# A nanobody against a Phyllobacteriaceae toxin

The starting design was a 124-residue nanobody that lay across a helix and a neighboring strand of its target, a toxin from Phyllobacteriaceae. Every structure and every judgment of binding below came from computation, not from experiment.

Target sequence, possibly one domain of the toxin: MAHRIRLRPRARADMLDIWKYVAAENERAAEKIIARINDVFLLLASEPEAGRRRSELSEGLRSFPAGSYVVFYEVREKTVDIVRVVSGYRDITGDLMNE

Starting nanobody: QVQLQESGGGLVQAGGSLKLSCTASGLTDWIITMGWFRQIARKKREFVASIFYINGVTNYLDSVKGRFIISRDDAKNTLYLQMNSLKPEDTAVYYCAALFNLGPSDDNGYEVYWGQGTQVTVSS

Residues are numbered sequentially along each chain, not by an antibody scheme. The nanobody's CDR2 followed the target helix from E31 to D39. Farther along, binder residues T33, F37, L99 and V112 gathered around target L42, while the framework reached target S46 and E47. CDR3 ran beside the strand, where binder N108 and Y110 made backbone hydrogen bonds with target L7 and I5, respectively.

Each step applied one or more changes to the template, meaning the best design up to that point, and was judged against it.

## The helix face and its neighboring strand

Step 1 combined A97S and Y110F in CDR3. A97 had grazed target L42, while the Y110 ring had rested against target I5, L7 and F41. The pair ranked worse and was dropped. The variant could not be placed on the target with confidence, so its contacts offered no explanation, and neither change could be singled out.

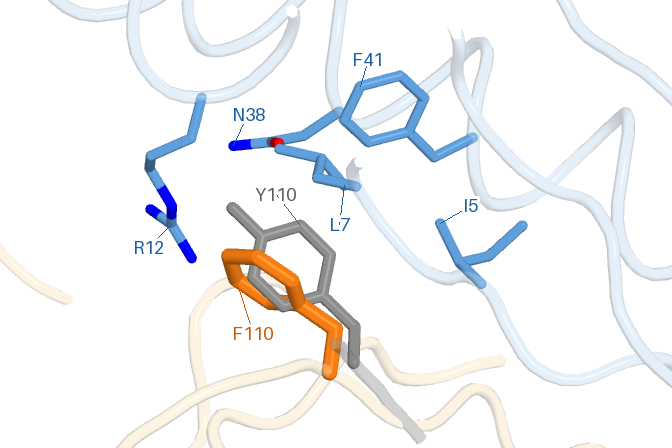
Y110F near target I5, L7 and F41, with the variant laid onto the template's pose, the old side chain in gray, the new one in orange and target residues in blue. In every panel, a dashed line is a polar contact in that particular model; some don't hold up in repeat predictions, and the text doesn't count them.

Step 2 made S50G and V57S in CDR2, where S50 had hydrogen-bonded to target D39 and V57 had leaned on target K32. These changes were expected to reduce affinity. No reliable pose emerged. Glycine has no hydroxyl to offer an aspartate, and serine has less nonpolar surface than valine, so either loss could have mattered.

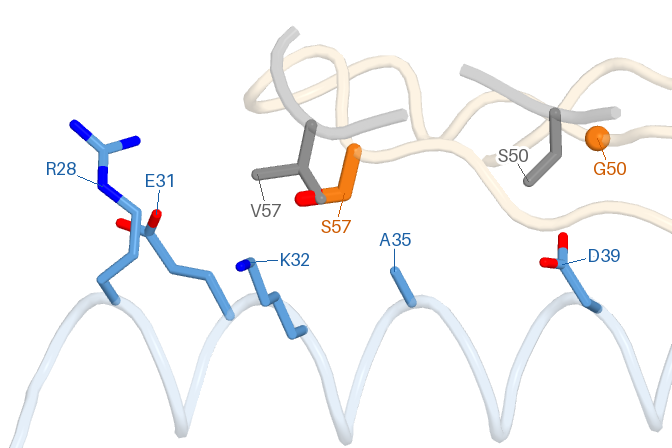
V57S and S50G beside target E31, K32, A35 and D39.

In step 3, N108I altered the CDR3 residue whose backbone had paired with target L7. The ranking hardly moved, and the template stayed. I108 only brushed target R6, and the backbone bond was no longer seen, which suggested that the starting design depended little on it.

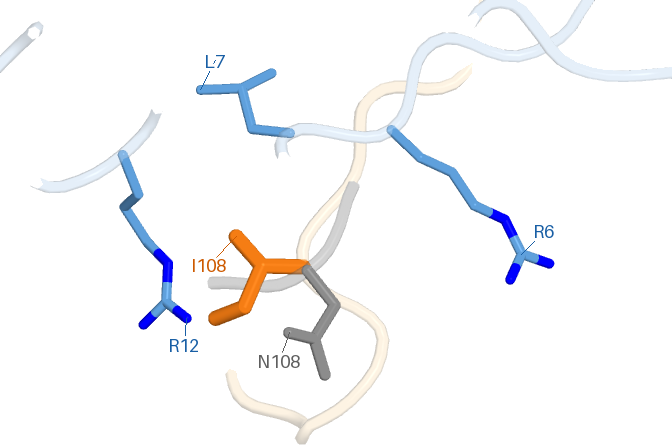
N108I next to target R6, L7 and R12.

Step 4 brought A97K and L99D into CDR3. A97 had sat at the edge of target L42, and L99 had pressed against target N38 and L42. The variant ranked worse, and its placement was uncertain. A plausible cause was the arrival of two charges beside a leucine, since charged groups are costly to strip of water and gain little from a nonpolar partner.

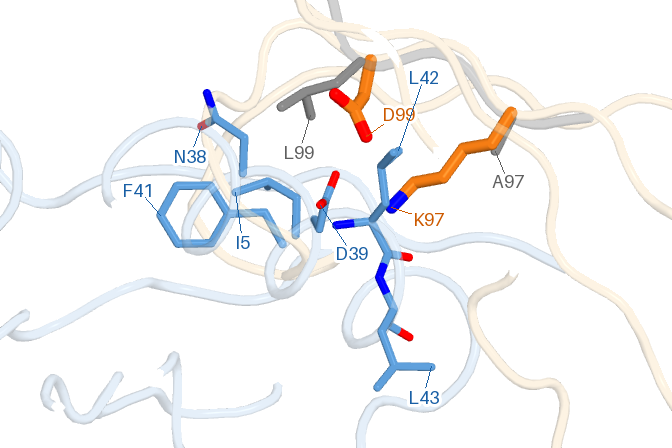
L99D and A97K, overlaid on the template's pose, near target N38, F41, L42 and L43.

Step 5 was the single change G109E, at a CDR3 glycine that had made only glancing contact with target I5 and R6. It was expected to enhance affinity greatly, and the variant became the template. E109 formed a salt bridge with target R4 and lay against target R6, while binder A97 settled onto target L42. Alternate side chains of a strand point the same way, so the two arginines presented a shared positive patch. The glutamate probably helped by supplying both opposite charge and contact surface where there had been no side chain.

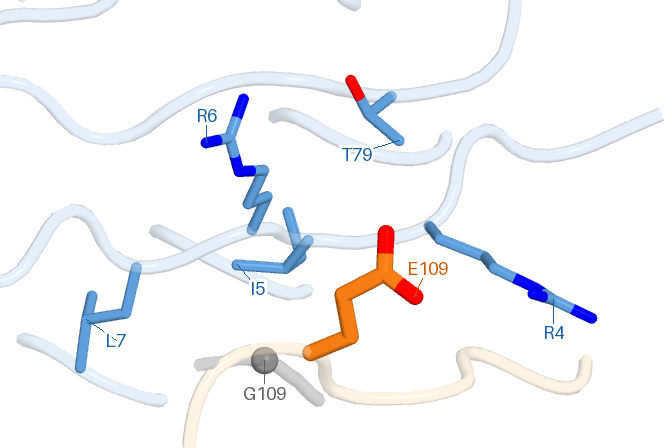
G109E alongside target R4, I5, R6 and L7.

## The aromatic contacts and the CDR3 loop

Step 6 tried F52Y in CDR2, where the template's phenylalanine had covered target I34 and A35. Predicted affinity was essentially unchanged, and the change was not kept. Tyrosine touched the same two residues, so the ring appeared to provide the contact with or without a hydroxyl.

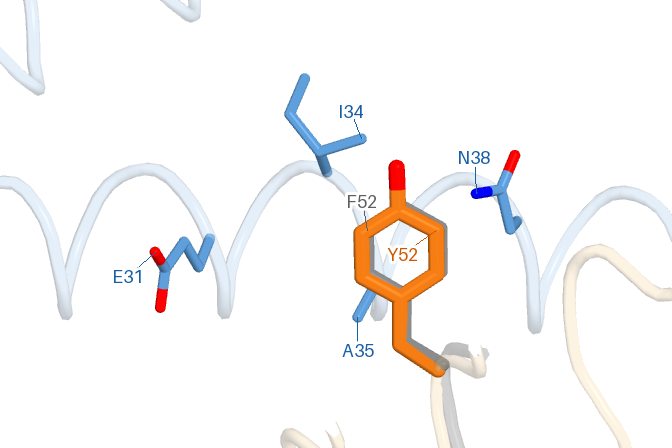
F52Y near target E31, I34, A35 and N38.

Step 7 paired F52Y with Y110F, altering both the ring over target I34 and A35 and the ring against target I5, L7 and F41. This variant ranked about level with the template, which remained in place. Y52 retained its partners. F110 kept the backbone bond to target I5 and the packing against I5 and L7, though not against F41.

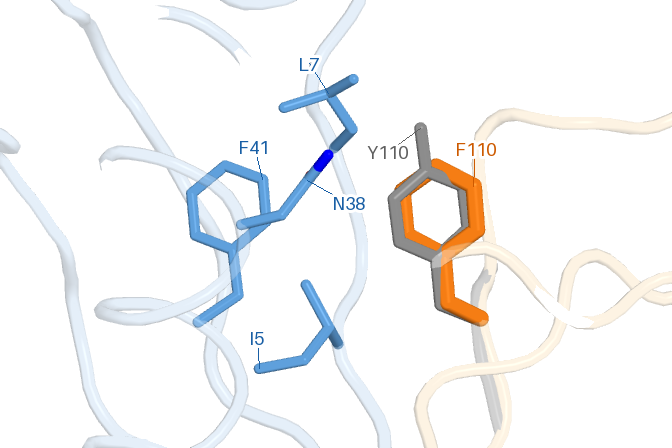
Y110F, from the paired change, among target I5, L7, N38 and F41.

Step 8 made Y110F alone, at the same site beside target I5, L7 and F41. No appreciable shift in affinity was expected, and the template stood. The contacts of F110 matched those in step 7, so the hydroxyl seemed dispensable. This cast suspicion on A97S for the loss in step 1, although that step had used an earlier template.

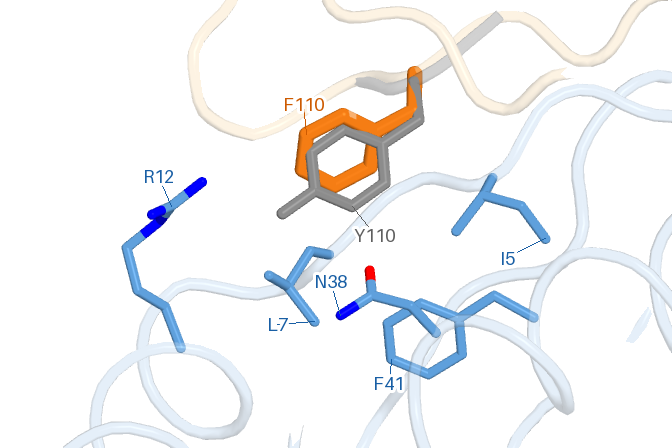
Y110F with target I5, L7, R12 and F41.

Step 9 grouped N108I, Y110F and E111D. In this template, N108 had bonded to target R12 as well as to the L7 backbone, Y110 had held its nonpolar site, and E111 had lain against target R4 in a salt bridge. The trio ranked about the same and was set aside. Both backbone bonds survived, D111 still paired with target R4, and binder E109 gained packing on target R4 and a salt bridge to R6. The hydrogen bond to target R12 disappeared, so gains and losses may have offset each other.

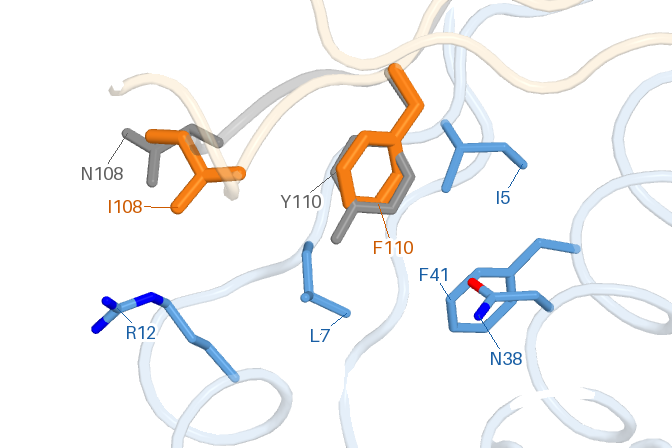
Y110F and N108I near target I5, L7, R12 and F41.

Step 10 introduced L99V and D107E. L99 had contacted target N38 and L42, and D107 had made a backbone hydrogen bond to target R12. A large reduction in affinity was expected, and the model gave no dependable pose. Valine is shorter than leucine and branches closer to the backbone, so it may have fitted the helix poorly, but an effect of the longer acid at 107 could not be excluded.

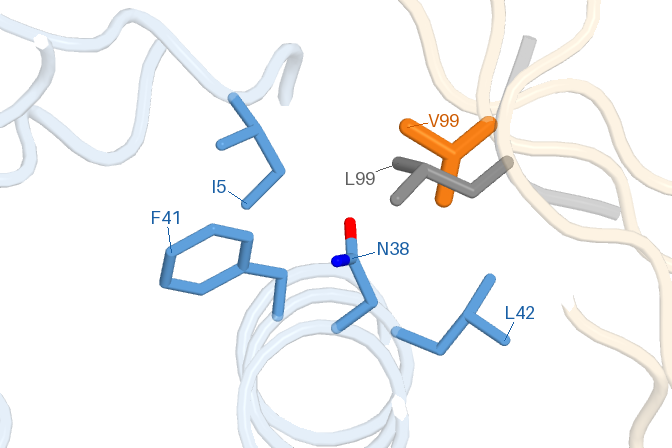
L99V facing target I5, N38, F41 and L42.

## The two flanks, around target E31 and R4

Step 11 joined I54R in CDR2 to N108I and Y110F. I54 had lacked a steady partner, N108 had bonded to target L7 and R12, and Y110 had touched target I5, L7 and F41. The combination ranked better, and all three changes entered the template. R54 formed a salt bridge with target E31, to which binder N55 also gained a hydrogen bond. I108 and F110 kept their backbone bonds, with I108 resting on target L7 and F110 on target I5 and F41. Because those two changes had brought no gain earlier, the new charge pair was the likeliest source of improvement, though I54R was never tested alone.

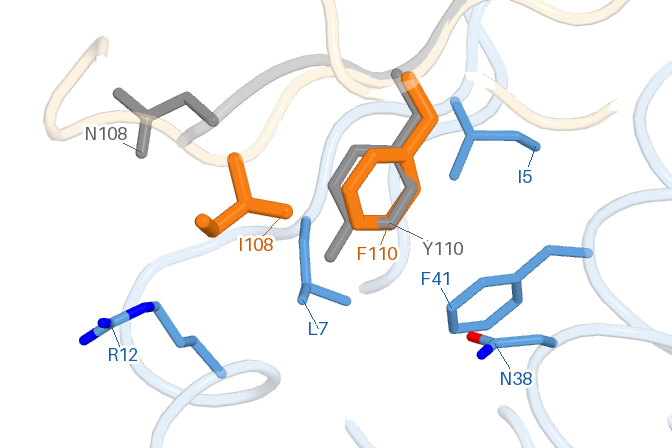
Y110F and N108I, from the variant that also carried I54R, beside target I5, L7, R12 and F41.

Step 12 made I32L in CDR1 and L102Q in CDR3. I32 had just reached target N38, and L102 had made no lasting contact. The result ranked worse. L32 had no consistent partner, Q102 skimmed target R4, and binder F52 lost its contact with target I34. These peripheral residues may have influenced how their neighbors sat, but the contacts explained little more.

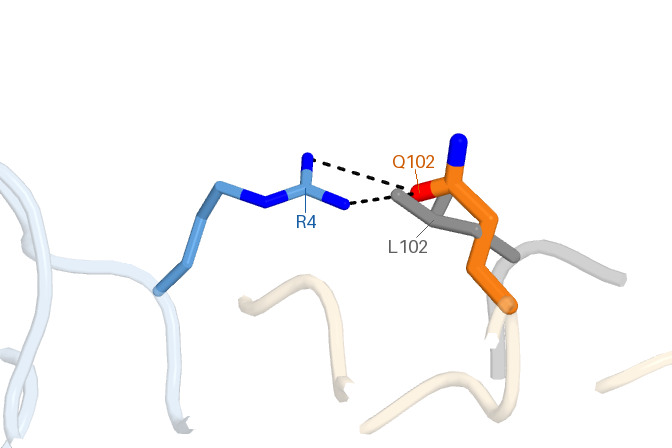
L102Q near target R4.

Step 13 combined N55K, E109Y and E111W. N55 had hydrogen-bonded to target E31, E109 had formed salt bridges with target R4 and R6, and E111 had rested against target R4. Together, the changes were expected to reduce affinity sharply. The variant's position on the target was unresolved. Replacing two acids with bulky rings beside the arginines was a reasonable suspect, although N55K might also have contributed.

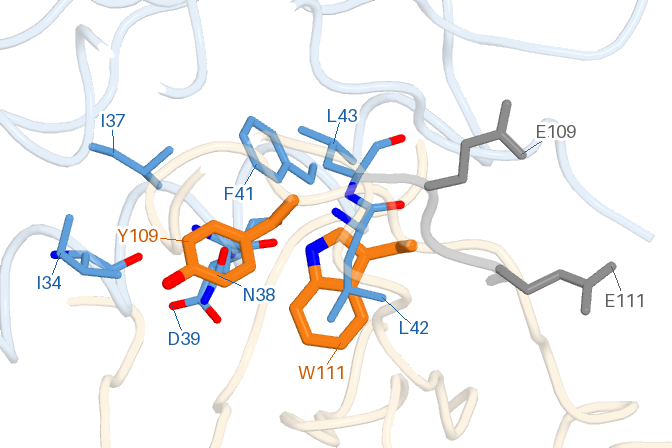
E109Y and E111W, with the variant superimposed on the template's pose and target I34, N38, F41 and L42 among the residues drawn.

Step 14 applied F52R, L99P and E111T. The old residues had touched target I34 and A35, target N38 and L42, and target R4, respectively. This design ranked far worse and yielded no trustworthy pose. Each change offered a possible cause: arginine put a charge on a nonpolar patch, proline constrained the CDR3 backbone, and threonine removed an acid near an arginine.

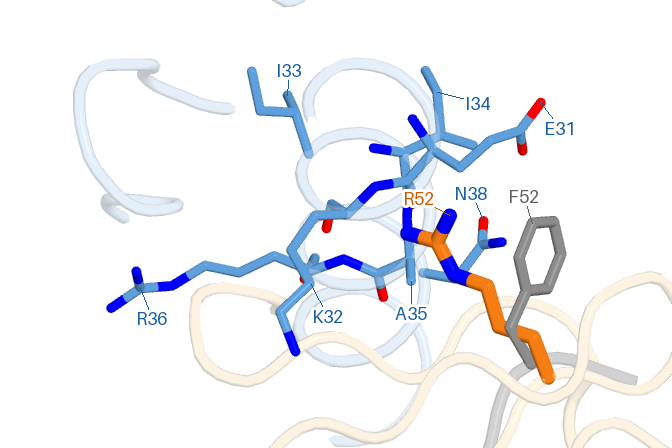
F52R, laid onto the template's pose, near target E31, I34, A35 and N38.

Step 15 made I32V and V57I. Binder I32 had lightly touched target N38, and V57 had lain against target K32. The pair was expected to enhance affinity and was carried forward. V32 remained a marginal contact, whereas I57 spread across target R28, E31 and K32. On the other flank, binder L102 came to rest on target R4. Long charged side chains have nonpolar stems, and isoleucine's extra carbon probably covered more of them, although the effects of the two changes were not separated.

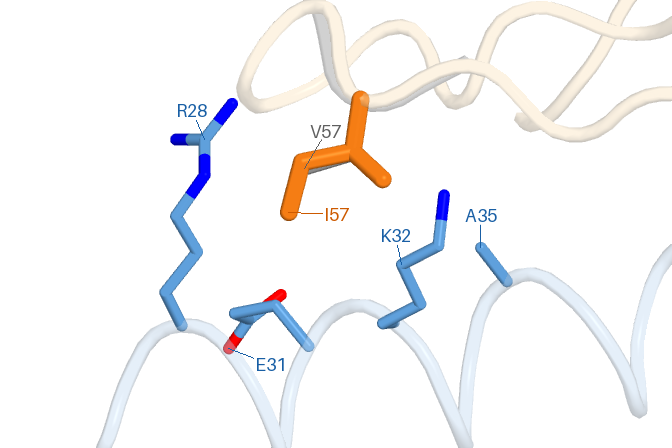
V57I beside target R28, E31, K32 and A35.

## The nonpolar center and its charged rim

Step 16 introduced L99Y and E109Y. By then L99 had been contacting target N38, F41 and L42, while E109 lay along target R6. The variant ranked far worse. Both tyrosines nevertheless reached additional partners, target I5 for Y99 and target R4 for Y109. Elsewhere, hydrogen bonds were lost from binder R45 to target S46 and from binder T58 and N59 to target K32. The larger rings may have shifted the whole nanobody, gaining local contact at the expense of the wider fit, and the loss of negative charge may have added to the cost.

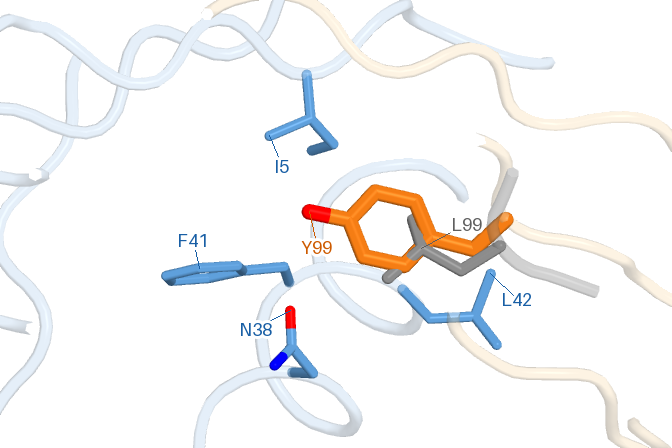
L99Y among target I5, N38, F41 and L42.

Step 17 paired F100V with E111D in CDR3. F100 had no regular contact with the target, and E111 had formed a salt bridge with target R4. This design ranked better and became the template. V100 likewise had no steady partner, D111 preserved the salt bridge, and binder R45 gained packing against target E47. These small differences did not clearly explain the gain. E111D had been part of a neutral combination in step 9, and neither change was tested alone.

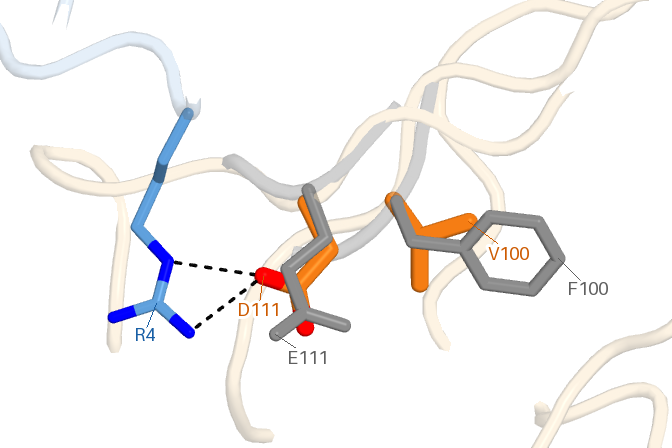
E111D and F100V shown with target R4.

Step 18 made I57K and T58D in CDR2. I57 had spanned target R28, E31 and K32, and the T58 backbone had hydrogen-bonded to target K32. Predicted affinity fell steeply, and the template was retained. K57 placed its positive charge close to that of target K32, and D58 had no stable contact. The salt bridge from binder R54 to target E31 also vanished, as did the packing of binder R45 on target E47. Repulsion between the lysines may have unsettled the loop, with T58D possibly contributing.

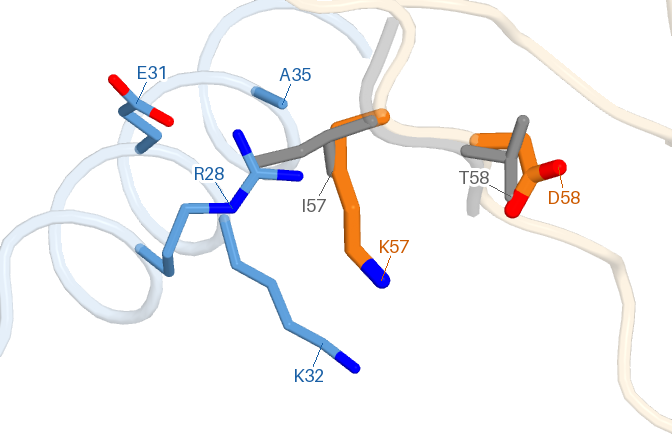
I57K and T58D near target R28, E31, K32 and A35.

## The whole interface

The best design overall was the template from step 17, which carried I32V, I54R, V57I, F100V, N108I, G109E, Y110F and E111D. It ranked far better than the starting nanobody, and its interface was predicted with confidence.

Final nanobody: QVQLQESGGGLVQAGGSLKLSCTASGLTDWIVTMGWFRQIARKKREFVASIFYRNGITNYLDSVKGRFIISRDDAKNTLYLQMNSLKPEDTAVYYCAALVNLGPSDDIEFDVYWGQGTQVTVSS

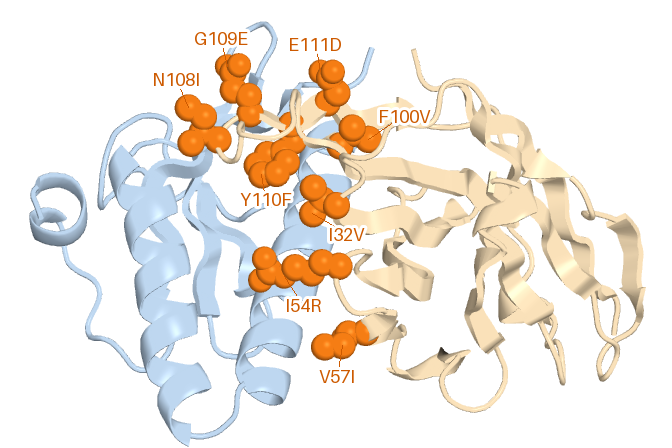
The final complex, with the target in pale blue, the binder in pale orange and the side chains that differ from the start as orange spheres.

At the center, the predictions favored a nonpolar surround for target L42, built from binder T33, F37, A97, L99 and V112. Every variant that altered A97 or L99 ranked worse, although each carried more than one change.

Along the strand, they favored backbone pairing from binder positions 108 and 110, with acids at 107, 109 and 111 facing target R12, R6 and R4. Glutamate at 109 gave the only gain traced to a single change, even though its salt bridges came and went while its contact with target R6 persisted. Position 108 accepted asparagine or isoleucine, and position 110 accepted tyrosine or phenylalanine.

Along the helix, the favored binder had either of those rings at 52, arginine at 54 opposite target E31, and isoleucine at 57 across the stems of target R28, E31 and K32. It also kept the hydrogen bonds from binder S50, T58 and N59 to target D39 and K32.

The features to avoid, all inferred from combined changes, were charge or altered shape next to target L42, large rings in place of the strand-facing acids, and a positive side chain directly beside target K32.